# Editing a minibinder against a perlucin-like protein

The target, a perlucin-like sequence from Veneridae: MMKLWIISVYVVSVVYGQCPNGWIHHDTSCYRLRSDTETWINAKNVCELDKAYLAEIGDERENTFIHGLITDNLNVWLGGTDLSTEGEWIWINSHSDMTYTKWRPTEPNNSAHDENCLEMDKNGLWNDRPCHYVQKYVCEKALSDQEIVG

The starting 71-residue binder: DELLDLIDDFLDDDDDDDVDDDKLERMAILFQQESPESDSYREFVLKSRSNKKGSYLMDKIAYYYFKHIRQ

Co-folded model of the target and the binder:
Amino acid sequence: MMKLWIISVYVVSVVYGQCPNGWIHHDTSCYRLRSDTETWINAKNVCELDKAYLAEIGDERENTFIHGLITDNLNVWLGGTDLSTEGEWIWINSHSDMTYTKWRPTEPNNSAHDENCLEMDKNGLWNDRPCHYVQKYVCEKALSDQEIVG
Amino acid sequence: DELLDLIDDFLDDDDDDDVDDDKLERMAILFQQESPESDSYREFVLKSRSNKKGSYLMDKIAYYYFKHIRQ
């Protein structure tokens, strides 16, 4: 009887991504509270050097998770801005409008018309702040392995 | 490398003159086209973090992009 070969096994090895050392996994992303401080623009660029972006928050569970990363009553930069059009807040990496928000009461108020960058305060609420202030920031990136076919 | 040449020309200039508008626009276009993997992008980011004049230039480029190029 013949039969020769065979095979073909389609073993799809799904390699689930892991977060790199120093990054914390939540849902489908990796997050890192950086220990250095930067302006909003520099923070954005530093996250991008790691193939990441300033964290973008799409729902309450993500907001609560990021709040839990903050230590010592610090404020942190997030990836929101209205620099292109005052009053129109967007997530800079995804280029999308914000549907979920967690502003402090009465924010954003754009005091002095120069508060164009998004921060999370120690209570997990959002505030607009001048982009040139130097503070810690949270980077986010998708789980990097993605799907590996093969 | 046109972007790094423009950046270095500004950073090496001891005058108090601000960056020329035509050069600022060119740098904003070039920087937007760079990927995070390029040496030019990485070097400029490092200069912006380590040098007040570099940080100032980075902010001007980014603000120009947001106000005049991105929409």

The site centers on a target helix bearing hydrophobic Trp40, Ile41, Val46 and Leu49 among polar Asn42, Asn45 and Glu48. Neighboring target loops contribute acidic Asp36 and Glu38, along with Leu83, Ile92 and His132. The binder meets this surface mainly through its third and fourth helices, and all edits are to the binder. Every structure and outcome here is computed, not measured at the bench.

## Mutant 1

Phenylalanine in place of Tyr41, with lysine in place of Arg70, is predicted to improve binding. Tyr41, in the third helix, hydrogen-bonds to target Asn45 and Glu48 and rests against target Leu49; phenylalanine lacks the hydroxyl and packs against all three. Loop position 70 trades a hydrogen bond to target His95 for a glancing contact with target Ser84. This comparison cannot separate the edits, and both enter the working design.

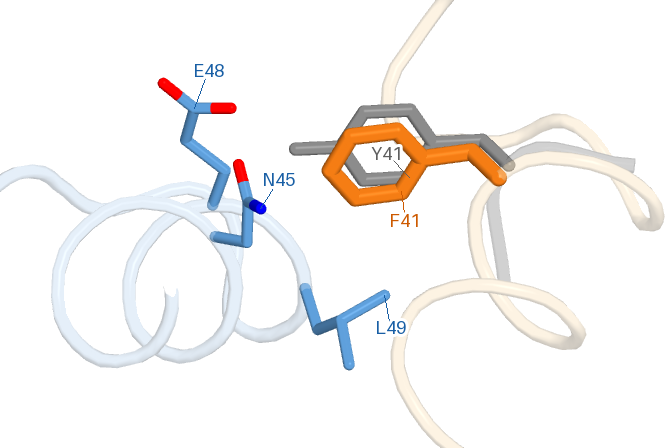
Phenylalanine (orange) in place of Tyr41 (gray), with target Asn45, Glu48 and Leu49 (blue). Dashes in these pictures mark polar contacts in a single prediction; the text follows the consensus of the predictions, so the two can differ.

## Mutant 2

With valine in place of Phe66, predicted binding is much weaker. The original ring reaches from the fourth helix to target Leu83, Ser84 and Ile92, whereas the mutant has no reliable placement. Valine is probably too short to cover this largely hydrophobic patch.

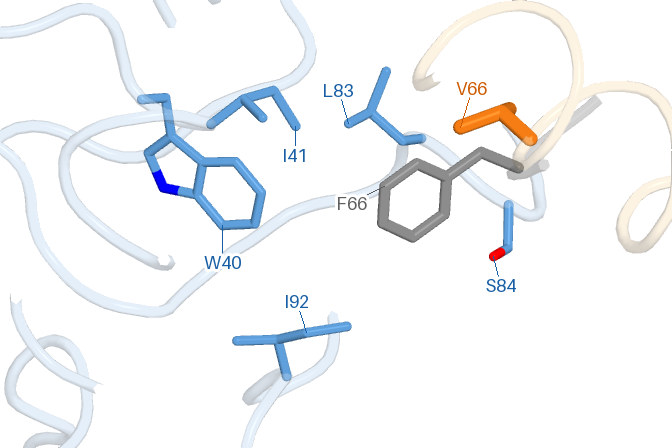
Valine in place of Phe66, overlaid on the earlier pose near target Leu83, Ser84 and Ile92.

## Mutant 3

Phenylalanine in place of Glu37 and leucine in place of Arg42 are together strongly disfavored by the calculation. Loop residue Glu37 grazes target Lys51, and helical Arg42 lies against target Leu49. Both edits exchange charge for hydrophobic surface, but without a dependable model of the complex, neither can be singled out.

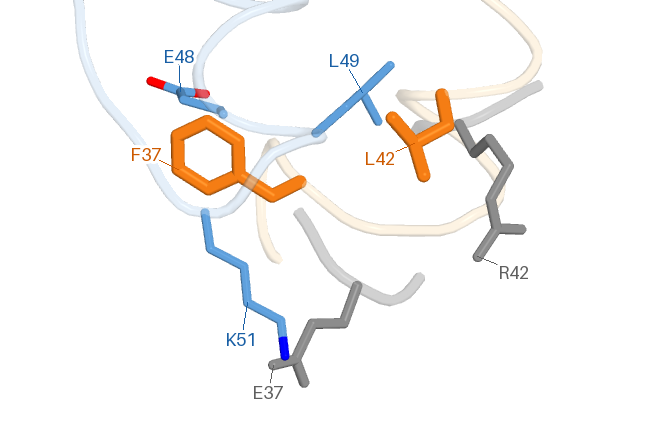
Phenylalanine and leucine in place of Glu37 and Arg42, overlaid near target Glu48, Leu49 and Lys51.

## Mutant 4

Asparagine in place of Arg49, with threonine in place of Tyr63, is predicted to impair binding severely. Arg49 forms salt bridges with target Asp36 and Glu38, while Tyr63 leans on target Leu83 and Cys131. The mutant's position is uncertain. Neutral asparagine cannot form those bridges, although losing the ring may also matter.

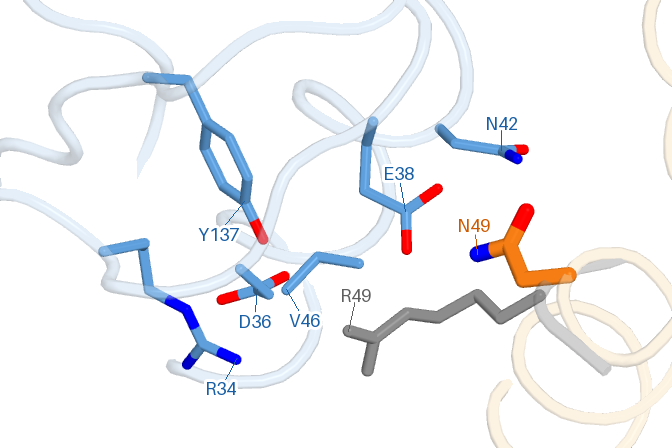
Asparagine in place of Arg49, overlaid near target Arg34, Asp36, Glu38 and Val46.

## Mutant 5

The mutant with asparagine in place of Phe41 and tryptophan in place of Phe66 greatly underperforms in silico. The original rings cover separate patches, around target Leu49 and Leu83 respectively, and no convincing complex emerges without them. Asparagine may offer too little surface, tryptophan too much bulk, or both.

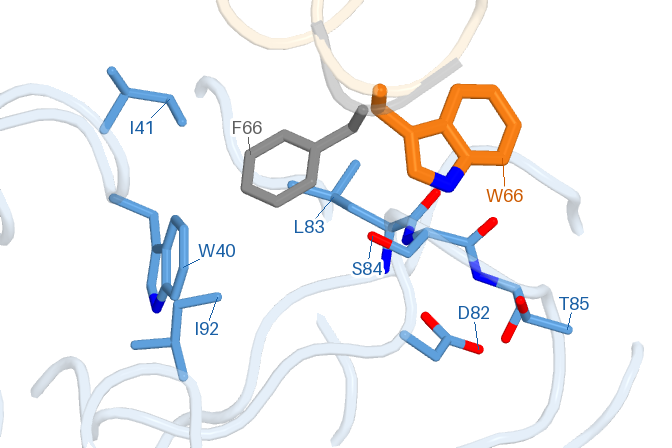
Tryptophan in place of Phe66, overlaid near target Trp40, Leu83, Ser84 and Ile92.

## Mutant 6

Asparagine in place of Asp59 makes predicted binding much weaker. From the fourth helix, aspartate skims target Thr39, Ile41 and His132; asparagine skims the first two and target Asn42. Such faint contacts do not explain so large a loss.

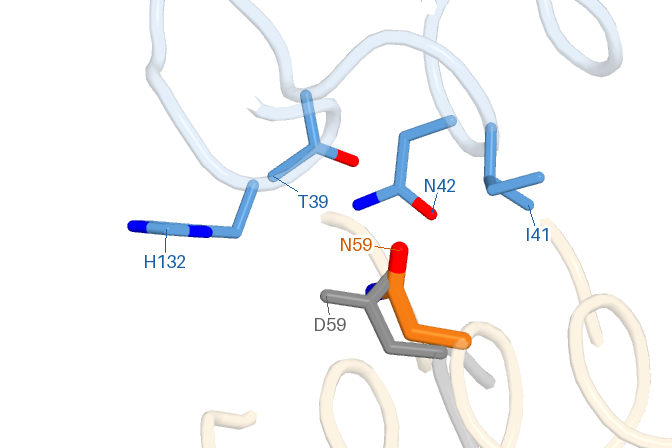
Asparagine in place of Asp59, with target Thr39, Ile41, Asn42 and His132.

## Mutant 7

Asparagine in place of Asp13 leaves predicted binding essentially unchanged. Neither side chain at this loop position makes lasting contact with the target, so its charge probably matters little. The working design keeps aspartate.

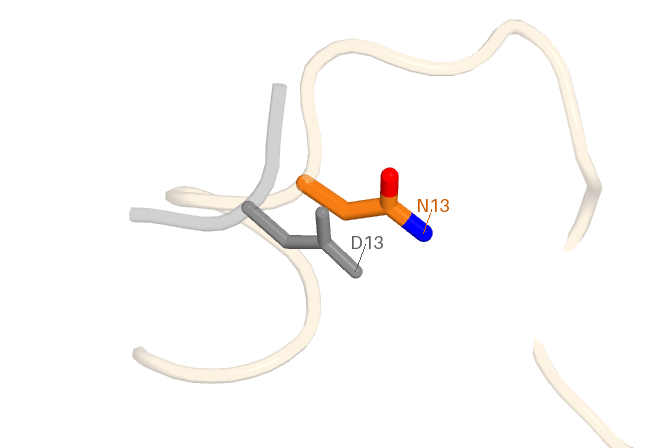
Asparagine in place of Asp13, with no target residue close enough to draw.

## Mutant 8

The calculation strongly disfavors histidine in place of Pro36 combined with lysine in place of Ala62. Pro36 sits against target Glu48, and Ala62 against target Ile41; the mutant cannot be placed reliably. Removing proline may loosen its loop, and a long, charged lysine may not fit where alanine meets hydrophobic surface.

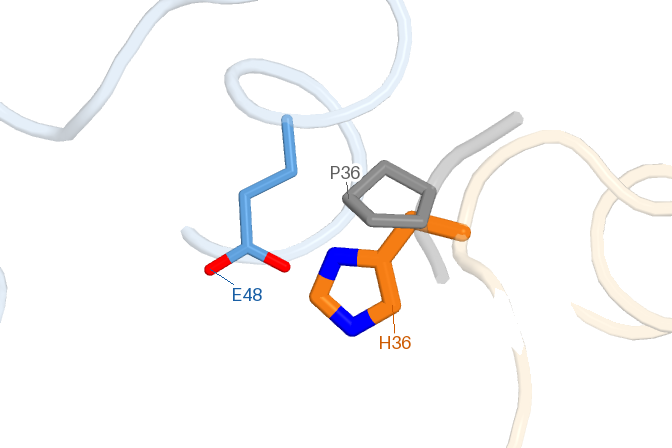
Histidine in place of Pro36, overlaid near target Glu48.

## Mutant 9

With threonine in place of Ser48 and glutamate in place of Tyr63, the mutant is predicted to bind more weakly. Serine's hydrogen bond to target Asn42 dwindles to a light touch, and glutamate loses the ring's contacts with target Leu83 and Cys131. Either loss could account for the decline.

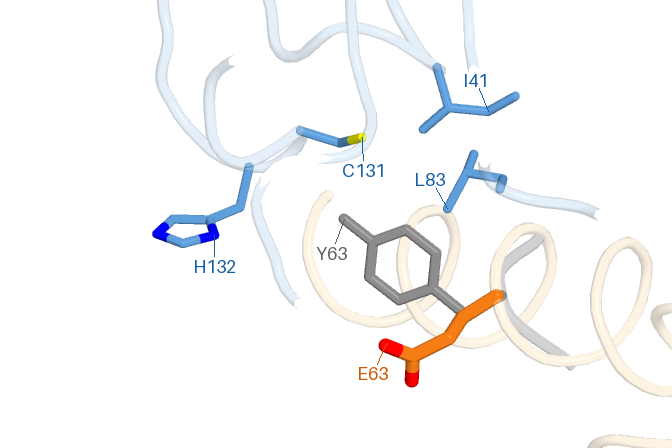
Glutamate in place of Tyr63, with target Ile41, Leu83, Cys131 and His132.

## Mutant 10

Arginine in place of Ser55, with aspartate in place of Phe66, is predicted to impair binding greatly. Ser55, in the fourth helix, only brushes target Thr39 and Asn42. No trustworthy arrangement is found, plausibly because a carboxylate suits target Leu83 and Ile92 poorly, though arginine's bulk may contribute.

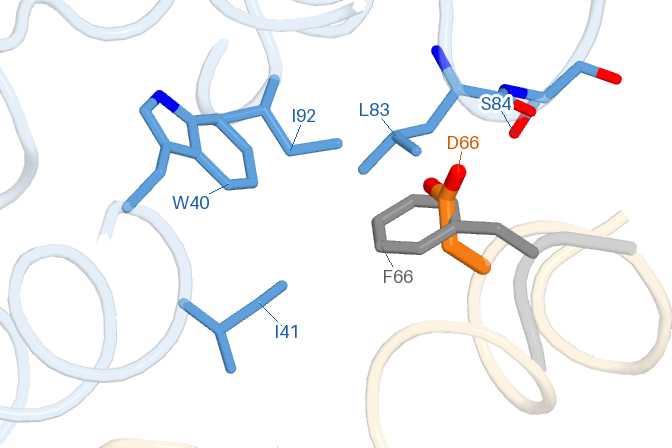
Aspartate in place of Phe66, overlaid near target Trp40, Leu83 and Ile92.

## Mutant 11

Predicted binding is far weaker with glutamate in place of Tyr63 and alanine in place of Phe66. These edits remove two rings that meet target Leu83, leaving the binder's placement unresolved. Mutant 9 also carries Glu63 but suffers less, which suggests an added cost from losing Phe66.

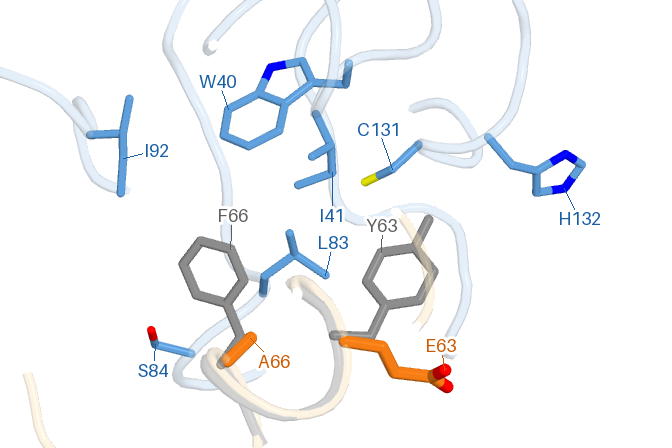
Glutamate and alanine in place of Tyr63 and Phe66, overlaid near target Leu83, Ile92 and Cys131.

## Mutant 12

Tyrosine in place of Phe41 underperforms in silico by a wide margin. Its hydrogen bonds to target Asn45 and Glu48 return, and binder Lys67 gains one to the backbone of target Leu83. This reversal isolates position 41 and supports phenylalanine's role in mutant 1. Perhaps the hydroxyl's bonds do not repay the cost of removing it from water.

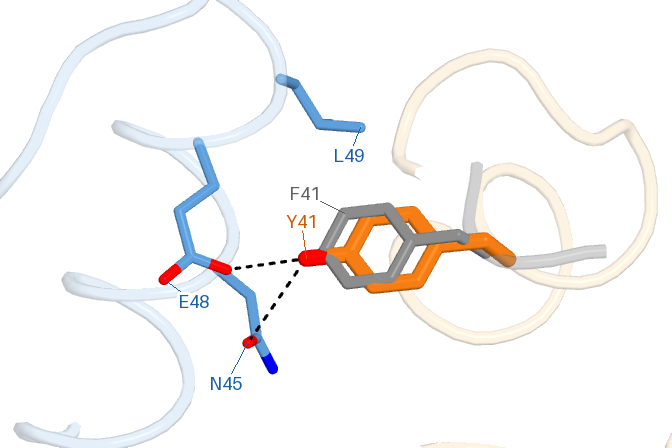
Tyrosine in place of Phe41, with target Asn45, Glu48 and Leu49.

## Mutant 13

Phenylalanine in place of Met58 is heavily disfavored by the calculation. Methionine extends from the fourth helix onto target Ile41, but the mutant yields no well-defined complex. Both side chains are hydrophobic, so shape is the likely difficulty: a rigid ring may not fit where a flexible chain does.

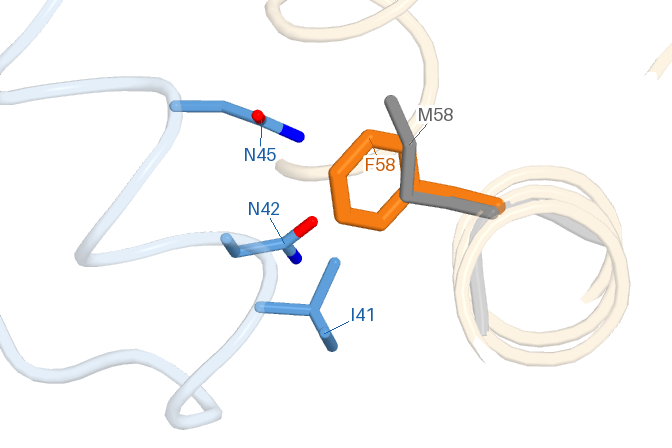
Phenylalanine in place of Met58, overlaid near target Ile41, Asn42 and Asn45.

## Mutant 14

Given asparagine in place of Ser55 and leucine in place of Tyr63, the mutant is predicted to bind far more weakly. Serine lies lightly against target Thr39 and Asn42, and tyrosine packs against target Leu83 and Cys131. The replacements keep broadly similar chemistry, and with no reliable pose the cause remains unclear.

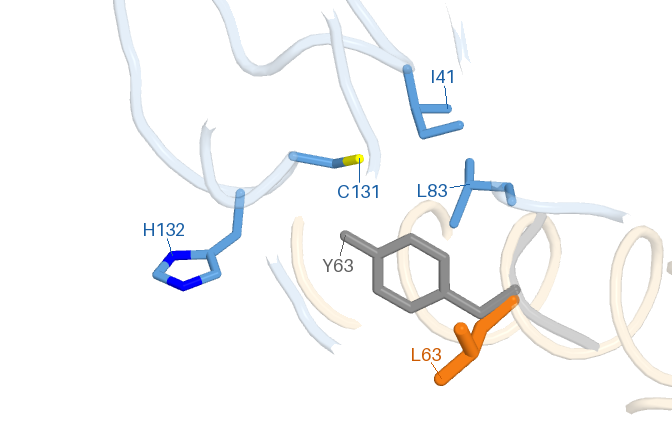
Leucine in place of Tyr63, overlaid near target Ile41, Leu83, Cys131 and His132.

## Mutant 15

Valine in place of Phe44 outperforms the working design in silico and is carried forward. Neither side chain at this third-helix position steadily contacts the target. Elsewhere in the binder, Phe31 gains packing against target Asn45, Lys67 hydrogen-bonds to the backbone of target Leu83, and Tyr63 leaves target Leu83 and Cys131. The smaller residue may let the helices settle differently.

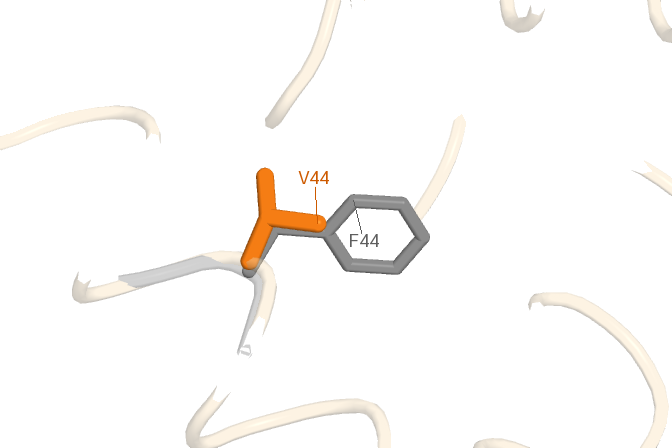
Valine in place of Phe44, with no target residue close enough to draw.

## Mutant 16

Tryptophan in place of Phe66 is predicted to impair binding sharply. Phenylalanine fits against target Leu83, Ser84 and Ile92, while the larger ring leaves no credible pose. Here tryptophan is tested alone, suggesting that this patch needs a particular size and shape beyond aromatic character.

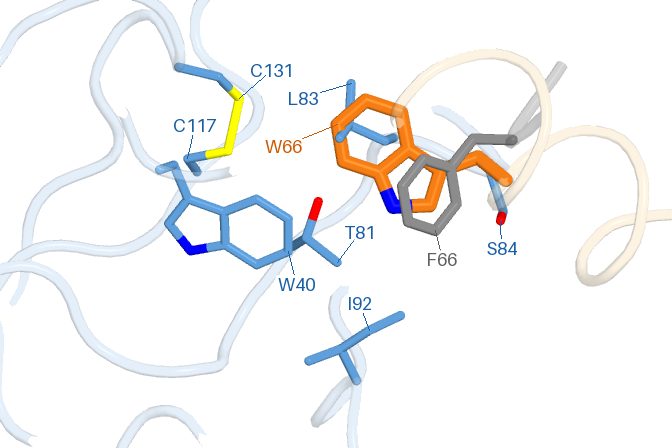
Tryptophan in place of Phe66, overlaid near target Trp40, Leu83, Ser84 and Ile92.

## Mutant 17

With phenylalanine in place of Gln32 and asparagine in place of Asp59, predicted binding is stronger, and both edits are kept. Position 32, in the second helix, goes from no steady contact to grazing target Ile41 and Lys44. Asn59 packs against target His132, which aspartate only skims, while binder Phe66 stops packing against target Ser84. Since Asn59 alone is strongly disfavored in mutant 6, its effect may depend on binder Val44 or Phe32, or Phe32 may outweigh its cost.

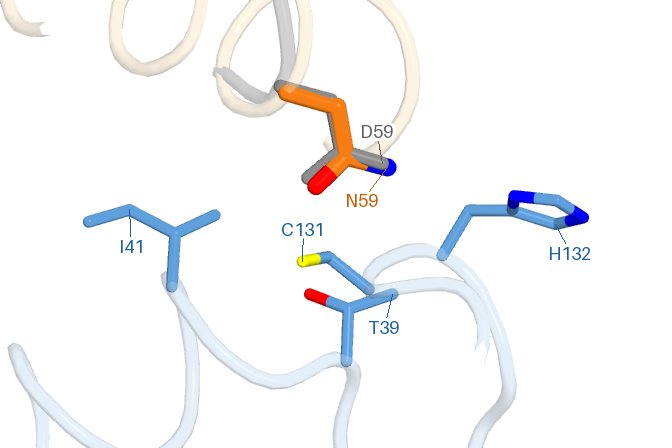
Asparagine in place of Asp59, with target Thr39, Ile41, Cys131 and His132.

## What the target asks of a binder

Mutant 17 is the best design overall, with a confidently modelled interface and much stronger predicted binding than the start. It carries the new residues Phe32, Phe41, Val44, Asn59 and Lys70.

Its sequence: DELLDLIDDFLDDDDDDDVDDDKLERMAILFFQESPESDSFREVVLKSRSNKKGSYLMNKIAYYYFKHIKQ

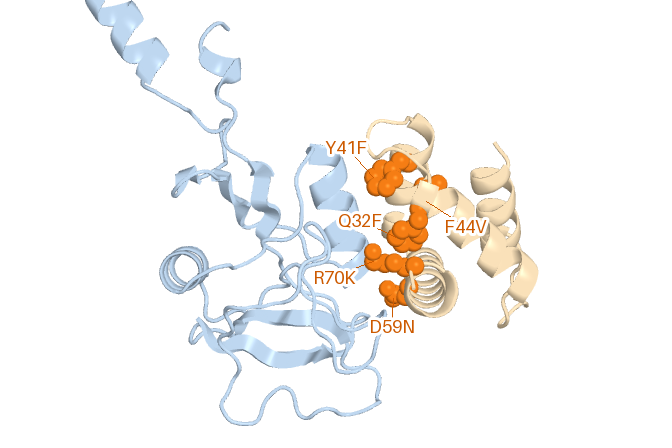
The final complex, with the target pale blue, the binder pale orange and side chains that differ from the start as orange spheres.

The predictions favor closely fitted hydrophobic side chains on three patches. Single edits support binder Phe41 against target Asn45, Glu48 and Leu49; binder Met58 against target Ile41; and binder Phe66 against target Leu83 and Ile92. They argue against tyrosine at binder position 41, phenylalanine at 58, and valine or tryptophan at 66.

The favored design also keeps small Ala62 against target Ile41, polar Ser48 and Ser55 hydrogen-bonded to target Asn42, and positive Arg49 paired with target Asp36 and Glu38. Binder Pro36 and Arg42 rest on target Glu48 and Leu49 respectively. Replacing these binder residues, or Tyr63, is disfavored, though only paired edits test them. Binder Phe31 and Val45 add packing along the target helix but are untested. Behind the interface, the predictions favor valine over phenylalanine at binder position 44, whereas Asn59 is favored only in the company of other edits.